# Recognition of a helical surface on an antibiotic biosynthesis monooxygenase

An exposed valine stood out on the target, an antibiotic biosynthesis monooxygenase, as a small hydrophobic knob on a helical surface rich in charged residues. A 67-residue minibinder was modelled against this site. All structures and effects on binding described here came from computational prediction, and none from a laboratory measurement.

Target sequence: MTTATATATETTSADGAAPGQSAPIRVILRMEVFPEMAADFEKVWLTIGEAIATEPANLGQTLVKSNEAVGLYFVFTEWTTEKEFRDFEVSARHTLHRQKLKPYRRSGAMDVTEVVFRLEPTGR

Starting binder: GFKRLYRRMIRAYRRAARTGSPEDVAEFQRLYDALVHNPEFDSSLLSEAEREALARAIRLDDFGPPQ

In silico complex, binder last:
């Protein structure tokens, strides 16, 4: 990290008390939504997102719409641990979430990622 | 019970992943939909290996076969 304020997610093993998880994980989805269904997709996504927001392991969600391609959306989600995300991923409740969203998209992809760097603004 | 349906679905997933054919993908999706709408389906009753296979099948259902 530069002189920028590091986020609270940084945990070092130098203390010898590191938990079994060093940082929250980010799960990133890319969805190509049929353009004529995009408004309905956003409404359905919001309802499901509100349900997911009650999961103890979920730390946040953001749906963004691309300015570069019609119908292209990304979801950025943050989770406490990979294990808790994996348990949620295969749960019956989330499987039904995925089924409700599937008719809206032509294609999609998902990555489970770890944070390498997070920088806070310093020019304020 | 849902384990017999789970095993049928996993076999169809493996075939679809191997062939990528539309017919194999459709059969996998049919069985996957049947499994996840089965009222007895409960992934906590699956072994760790079975849950890992289910996660791979979920990704095929969501994203299609690799190109």
């Amino acid at each position: 990290m530069t002189t920028a304020t590091a986020t609270a997610t940084e945990t070092t093993s130098a203390d010898g008390a590191a938990p079994g998880q060093s940082a929250p994980i980010r799960v990133i989805l890319r969805m190509e939504v049929f353009p004529e269904m995009a408004a309905d997709f956003e409404k359905v996504w919001l309802t499901i997102g509100e349900a997911i927001a009650t999961e103890p392991a979920n730390l946040g969600q953001t749906l963004v719409k691309s300015n570069e391609a019609v119908g292209l959306y990304f979801v950025f989600t943050e989770w406490t641990t990979e294990k808790e995300f994996r348990d949620f991923e295969v749960s019956a409740r989330h499987t039904l979430h995925r089924q409700k969203l599937k008719p809206y998209r032509r294609s999609g992809a998902m990555d489970v990622t770890e944070v390498v760097f997070r920088l806070e603004p310093t020019g304020r | 019970g849902f384990k017999r349906l789970y095993r049928r679905m996993i076999r169809a997933y493996r075939r679809a992943a191997r062939t990528g054919s539309p017919e194999d993908v459709a059969e996998f999706q049919r069985l996957y939909d049947a499994l996840v709408h089965n009222p007895e389906f409960d992934s906590s009753l699956l072994s760790e290996a079975e849950r890992e296979a289910l996660a791979r099948a979920i990704r095929l259902d969501d994203f299609g076969p690799p190109q």

That valine, V90, was cupped by binder residues S43, R51, L54 and I58. The binder's second helix met target T95 and Q99, and the following loop touched A92. Its third helix formed salt bridges with target E89, R98, K102 and R105, and rested against the strand at G108 to M110. A script made each candidate from the best design so far, called the parent sequence.

## The contact faces of the second and third helices

The first candidate, H to R at position 37, was predicted to bind about as well as the parent sequence and was not kept. The histidine had only grazed target L96 and Q99, and arginine grazed Q99 alone. Binder D62 also stopped packing against target R98, at no evident cost.

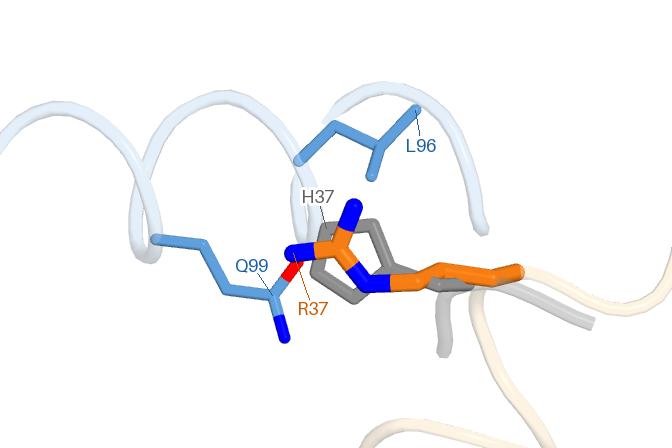
H to R at position 37, with the old side chain in gray, the new one in orange, and target L96 and Q99 in blue. Each close-up shows one of several predicted models, with close polar atoms joined by dashes; the text goes by what most predictions agree on, which may be fewer bonds.

Together, V to D at position 36, I to L at position 58 and F to L at position 63 were predicted to impair binding. The original residues had lain against target T95, the V90 and R98 pair, and the strand, respectively. The candidate could not be placed reliably, so a loss of hydrophobic fit was only a plausible explanation.

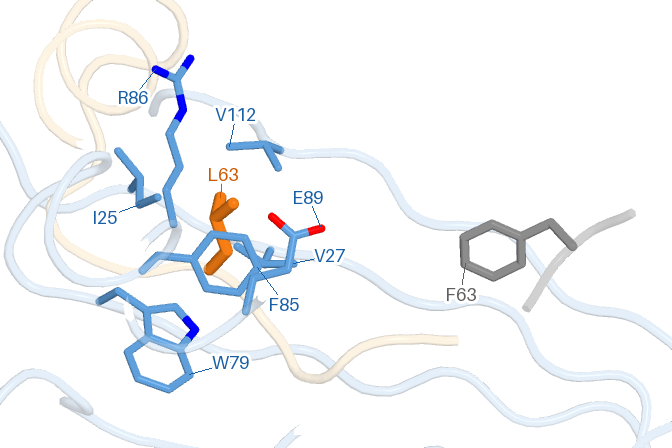
F to L at position 63, overlaid on the parent pose, with target residues including F85, R86, E89 and V112.

A candidate with Q to N at position 29, L to V at position 54 and D to E at position 62 came out behind in the prediction. Binder Q29 had skimmed target K102, L54 had touched V90, and D62 had paired with R98 and R105. No dependable complex emerged. All three replacements kept their chemical class, which suggested that reach or shape mattered somewhere among them.

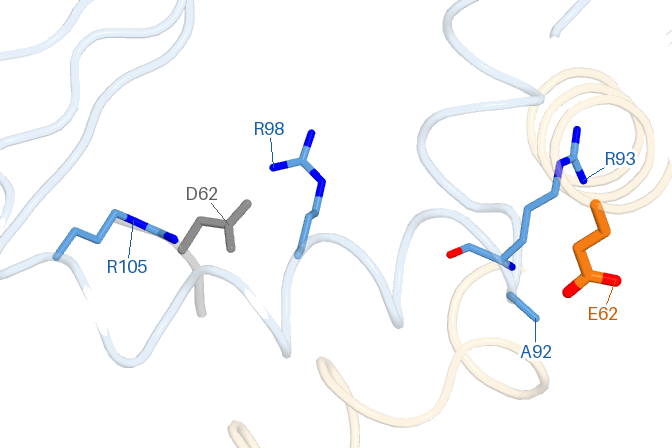
D to E at position 62, overlaid on the parent pose, with target A92, R93, R98 and R105.

Pairing L to W at position 54 with R to I at position 59 gave a candidate predicted to bind worse. Its placement was uncertain. Tryptophan may have been too bulky for leucine's place beside target V90, and isoleucine could not reproduce the salt bridge to target E89 made by R59, which had also leaned on M110.

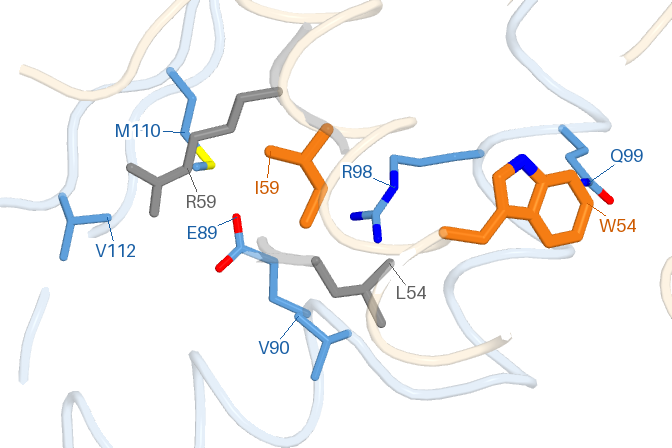
R to I at position 59 and L to W at position 54, with target residues including E89, V90 and M110.

On its own, V to F at position 36 left predicted binding essentially unchanged. The ring retained valine's contact with target T95 and extended to A92. The position apparently had room for a larger hydrophobic group, but the parent sequence was retained.

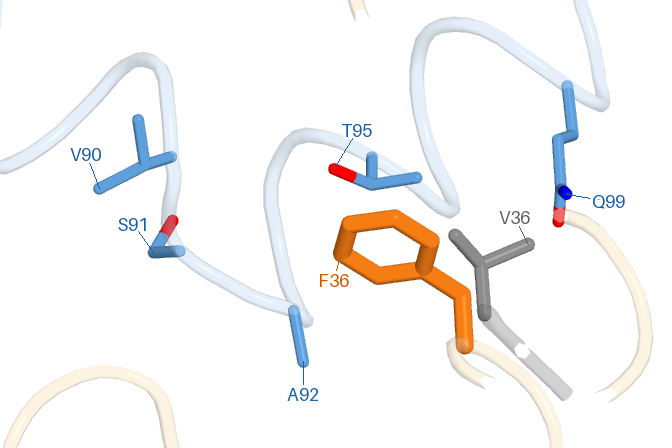
V to F at position 36, with target residues including A92, T95 and Q99.

The combination of Y to L at position 32, R to Y at position 51 and F to N at position 63 fell behind in the prediction. Binder Y32 had been marginal to target T95 and Q99, whereas R51 had pressed on V90 and F63 on the strand. A small polar amide seemed a poor substitute for that ring, although no trustworthy structure was available to apportion the loss.

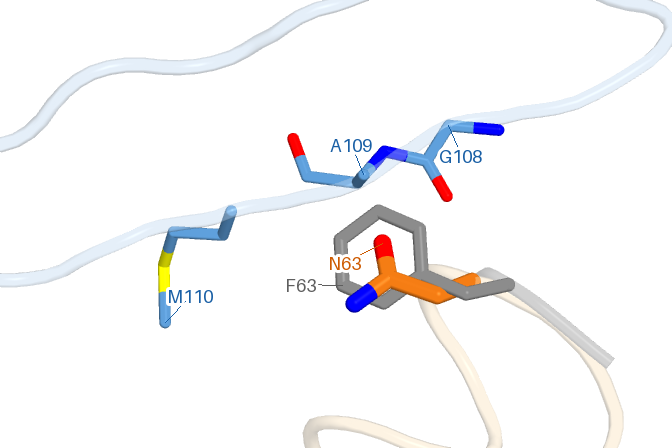
F to N at position 63, with target G108, A109 and M110.

With D to H at position 33, the candidate came out level in the prediction and was not adopted. A hydrogen bond to target Q99 dwindled to a glancing contact, implying that the bond had contributed little.

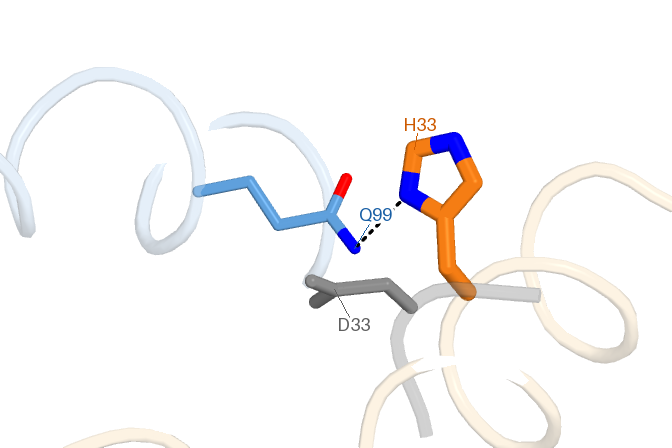
D to H at position 33, with target Q99.

## Around target V90 and A92

The single replacement I to R at position 58 was predicted to impair binding. Isoleucine had fitted against target V90 and R98, and the arginine candidate found no well-defined position. A long, positively charged side chain probably suited neither the nonpolar valine nor the like-charged arginine.

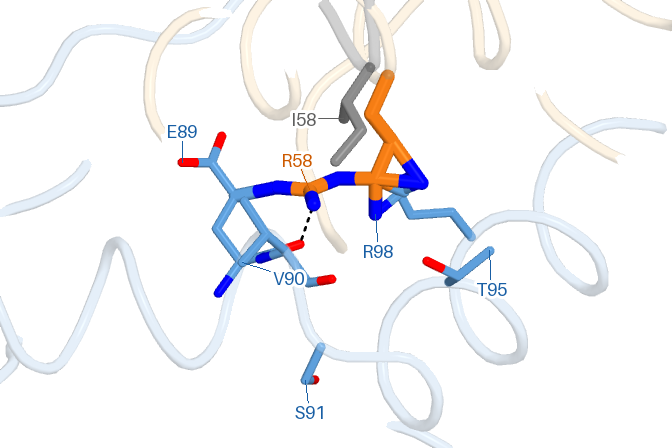
I to R at position 58, with target residues including V90, T95 and R98.

Changing F to R at position 41 produced a candidate predicted to bind worse. The phenylalanine, in the binder's loop, had rested on target A92, and without it the complex was poorly defined. The ring may have covered that small nonpolar patch, supported the loop, or both.

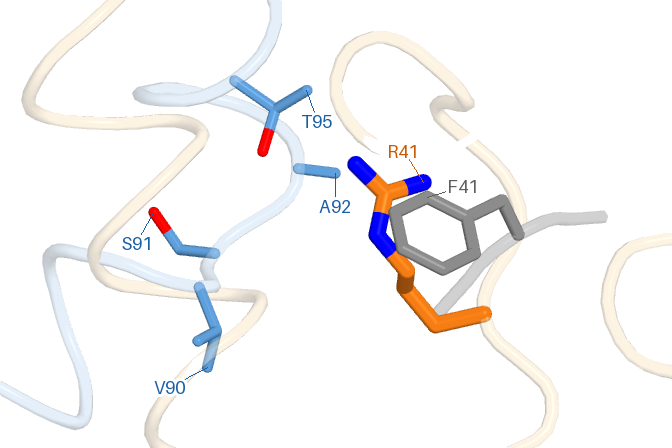
F to R at position 41, overlaid on the parent pose, with target V90, S91, A92 and T95.

F to V at position 41, joined by F to V at position 63, came out behind in the prediction. The rings had contacted target A92 and the strand, and the new contacts could not be established. Since valine is also nonpolar, hydrophobicity alone seemed insufficient at one or both positions.

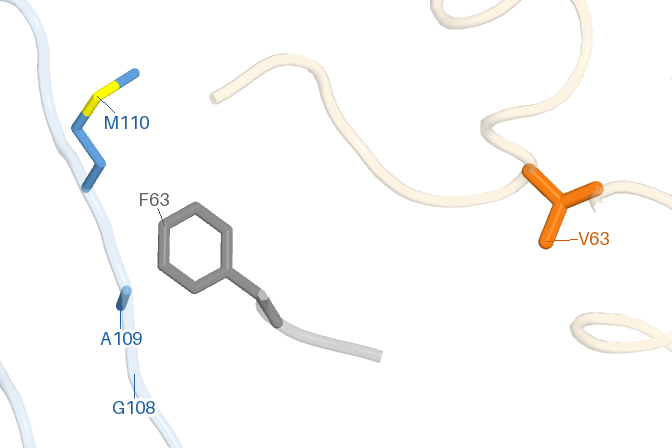
F to V at position 63, overlaid on the parent pose, with target G108, A109 and M110.

## The basic patch and the adjoining strand

The candidate carrying D to F at position 62 was predicted to bind better and became the parent sequence. Aspartate's salt bridges to target R98 and R105 disappeared, but the ring kept the packing on R98 and added L101 and K102, while the backbone hydrogen bond to R105 persisted. Binder F63 gained contact with target L29, and binder D61 lost its backbone hydrogen bond to K102. Arginine and lysine carry their charges on long hydrocarbon stems, and covering these along with a leucine apparently outweighed the ion pairs.

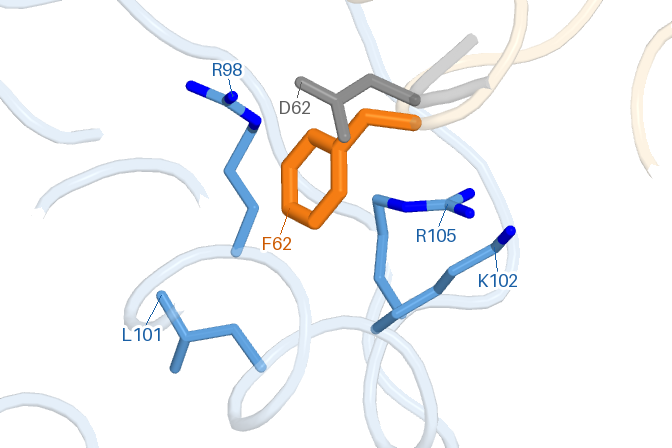
D to F at position 62, with target R98, L101, K102 and R105.

Against this parent sequence, Q to Y at position 29 with I to R at position 58 was predicted to bind far worse. No reliable arrangement was found. Binder Q29 had scarcely reached target K102, so suspicion fell on the loss of isoleucine beside V90 and R98, a replacement already unfavorable alone.

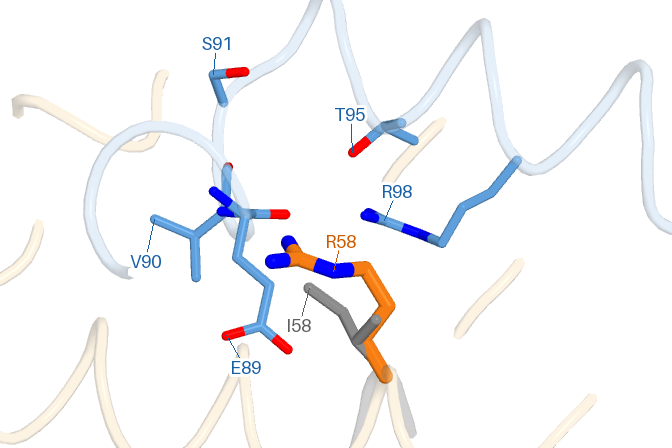
I to R at position 58, overlaid on the parent pose, with target residues including V90 and R98.

S to M at position 43, A to L at position 55 and F to V at position 63 together came out far behind in the prediction. Methionine lacked the hydroxyl suited to bonding with the target V90 backbone, and leucine added bulk where alanine had just reached E89 and V90. Valine offered less surface to target L29 and G108 to M110. With the geometry unresolved, any of these could have contributed.

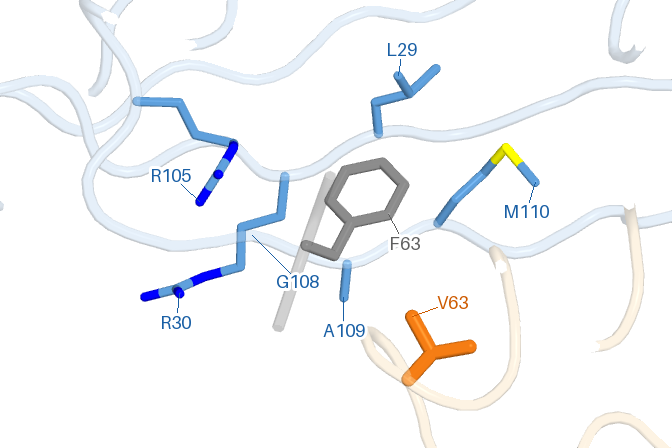
F to V at position 63, overlaid on the parent pose, with target residues including L29, G108, A109 and M110.

Binding was predicted to be impaired by Y to F at position 32, S to A at position 43 and F to Q at position 62. Glutamine held on to target R98 and the backbone bond to R105 but gave up L101 and K102. Binder A43 touched V90 without serine's hydrogen bond, and F32 kept only a faint contact with Q99. Binder R51 and F63 also drew away from target V90 and L29, respectively, so the cost may have been spread widely.

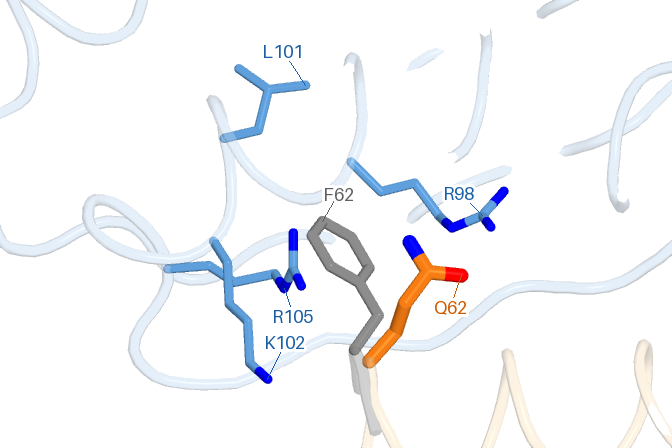
F to Q at position 62, with target R98, L101, K102 and R105.

Another candidate combined R to N at position 51, I to L at position 58 and F to W at position 62, and was predicted to bind worse. Tryptophan preserved phenylalanine's contacts and added packing on target R105. Binder N51 shed a like-charge approach to target K83 but also lost V90, while L58 touched E89 and V90 instead of V90 and R98. The changes around V90 offered one explanation, though tryptophan's own effect was not isolated.

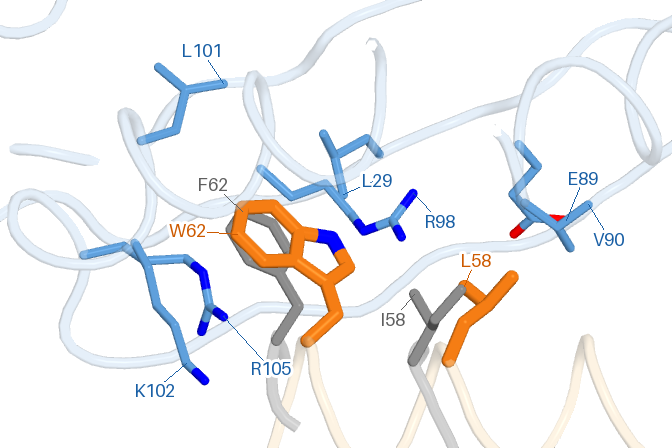
F to W at position 62 and I to L at position 58, with target residues including E89, V90, R98 and R105.

Q to G at position 29, R to S at position 59 and F to Y at position 62 put the next candidate behind in the prediction. Tyrosine gained packing and a hydrogen bond with target R105 but lost L101. Serine abandoned both the E89 salt bridge and the M110 contact. Glycine, which tends to loosen helices, removed a light touch on target K102. These losses presumably exceeded the gain.

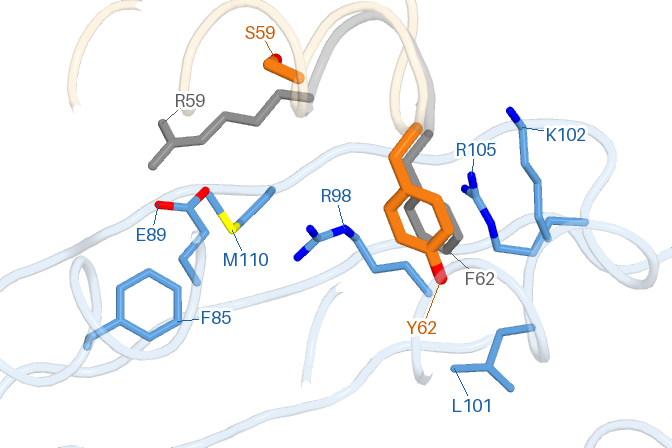
F to Y at position 62 and R to S at position 59, with target residues including E89, L101, R105 and M110.

## Along the target helix from A92 to K102

H to L at position 37 with D to Y at position 61 was predicted to impair binding. Leucine lost histidine's slight contact with target Q99. Tyrosine exchanged the salt bridge to target K102 for a hydrogen bond and packing, while binder F62 lost contact with target L101. A second ring may have disturbed the seating of its neighbor.

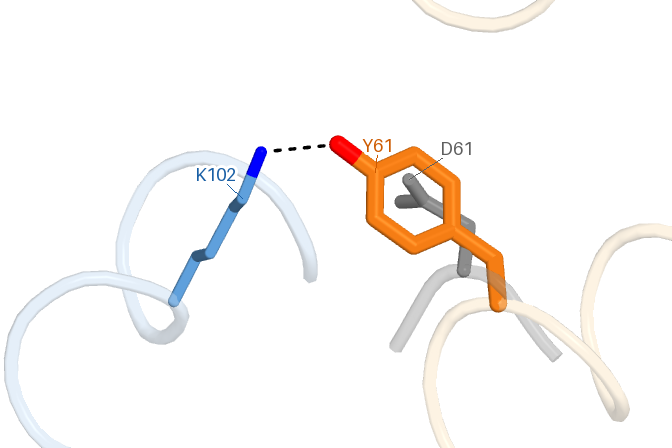
D to Y at position 61, with target K102.

V to I at position 36 with F to Y at position 41 was predicted to improve binding, and both were carried forward. Isoleucine extended valine's packing from target T95 to Q99. Binder F41 no longer had a consistent target contact in the parent sequence, whereas tyrosine rested on A92 and hydrogen-bonded to the V90 backbone. Its hydroxyl plausibly anchored the loop, although the two contributions could not be separated.

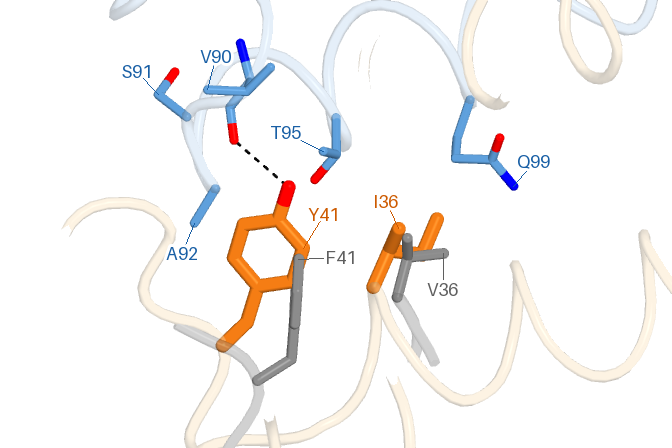
V to I at position 36 and F to Y at position 41, with target V90, S91, A92, T95 and Q99.

The candidate with Q to E at position 29, L to F at position 60 and D to N at position 61 came out ahead in the prediction and was kept. The salt bridge to target K102 passed from binder position 61 to E29. N61 packed on K102 and hydrogen-bonded to it through side chain and backbone, as well as to Q99. Position 60 had no persistent target contact before or after.

Elsewhere, binder I36 gained target L96, I58 traded R98 for T95, S43 lost its bond to the V90 backbone, and R51 no longer lay near K83. Dividing charge pairing and hydrogen bonding between two residues may have engaged K102 more fully, but none of these replacements was tested alone.

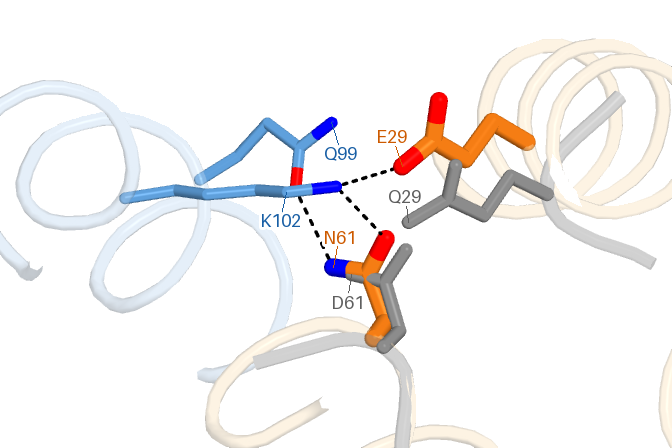
D to N at position 61 and Q to E at position 29, with target Q99 and K102.

## The interface as a whole

That candidate was the best overall, carrying E29, I36, Y41, F60, N61 and F62. It was predicted to bind far better than the starting binder, and its interface was modelled with confidence.

Final binder: GFKRLYRRMIRAYRRAARTGSPEDVAEFERLYDALIHNPEYDSSLLSEAEREALARAIRFNFFGPPQ

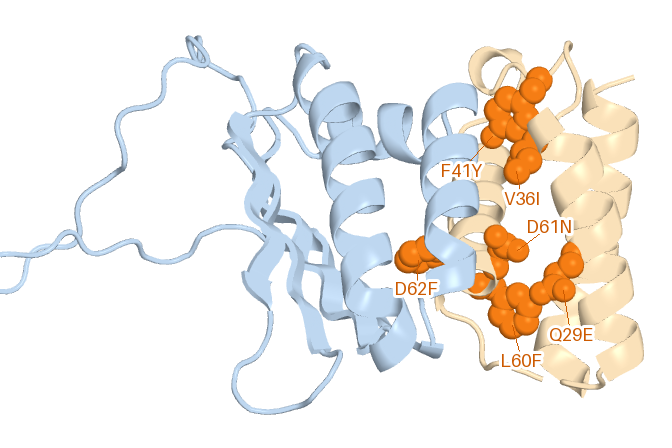
The final complex, with the target in pale blue, the binder in pale orange, and side chains that differ from the start as orange spheres.

The predictions favored a hydrophobic ring at binder position 62, where phenylalanine finally lay against target M31, R98, L101, K102 and R105. This was the only gain traced to a single replacement. The favored design also kept aromatic F63 against the target strands, aliphatic L54 and I58 with S43 and R51 around V90, and cationic R59 opposite E89, although most evidence for these came from combined replacements. With the same caution, the predictions favored a branched hydrophobic residue at position 36, a hydroxyl-bearing ring at 41, and an acid at 29 with an amide at 61 to share target K102.

They disfavored arginine at positions 41 and 58, and every combination that removed the ring at 63, changed L54 or gave up R59. Positions 33 and 37 tolerated the single replacements tried. Overall, the modelled target preferred closely fitted nonpolar side chains, even within its basic patch, supported by polar partners for E89, Q99, K102 and the V90 backbone.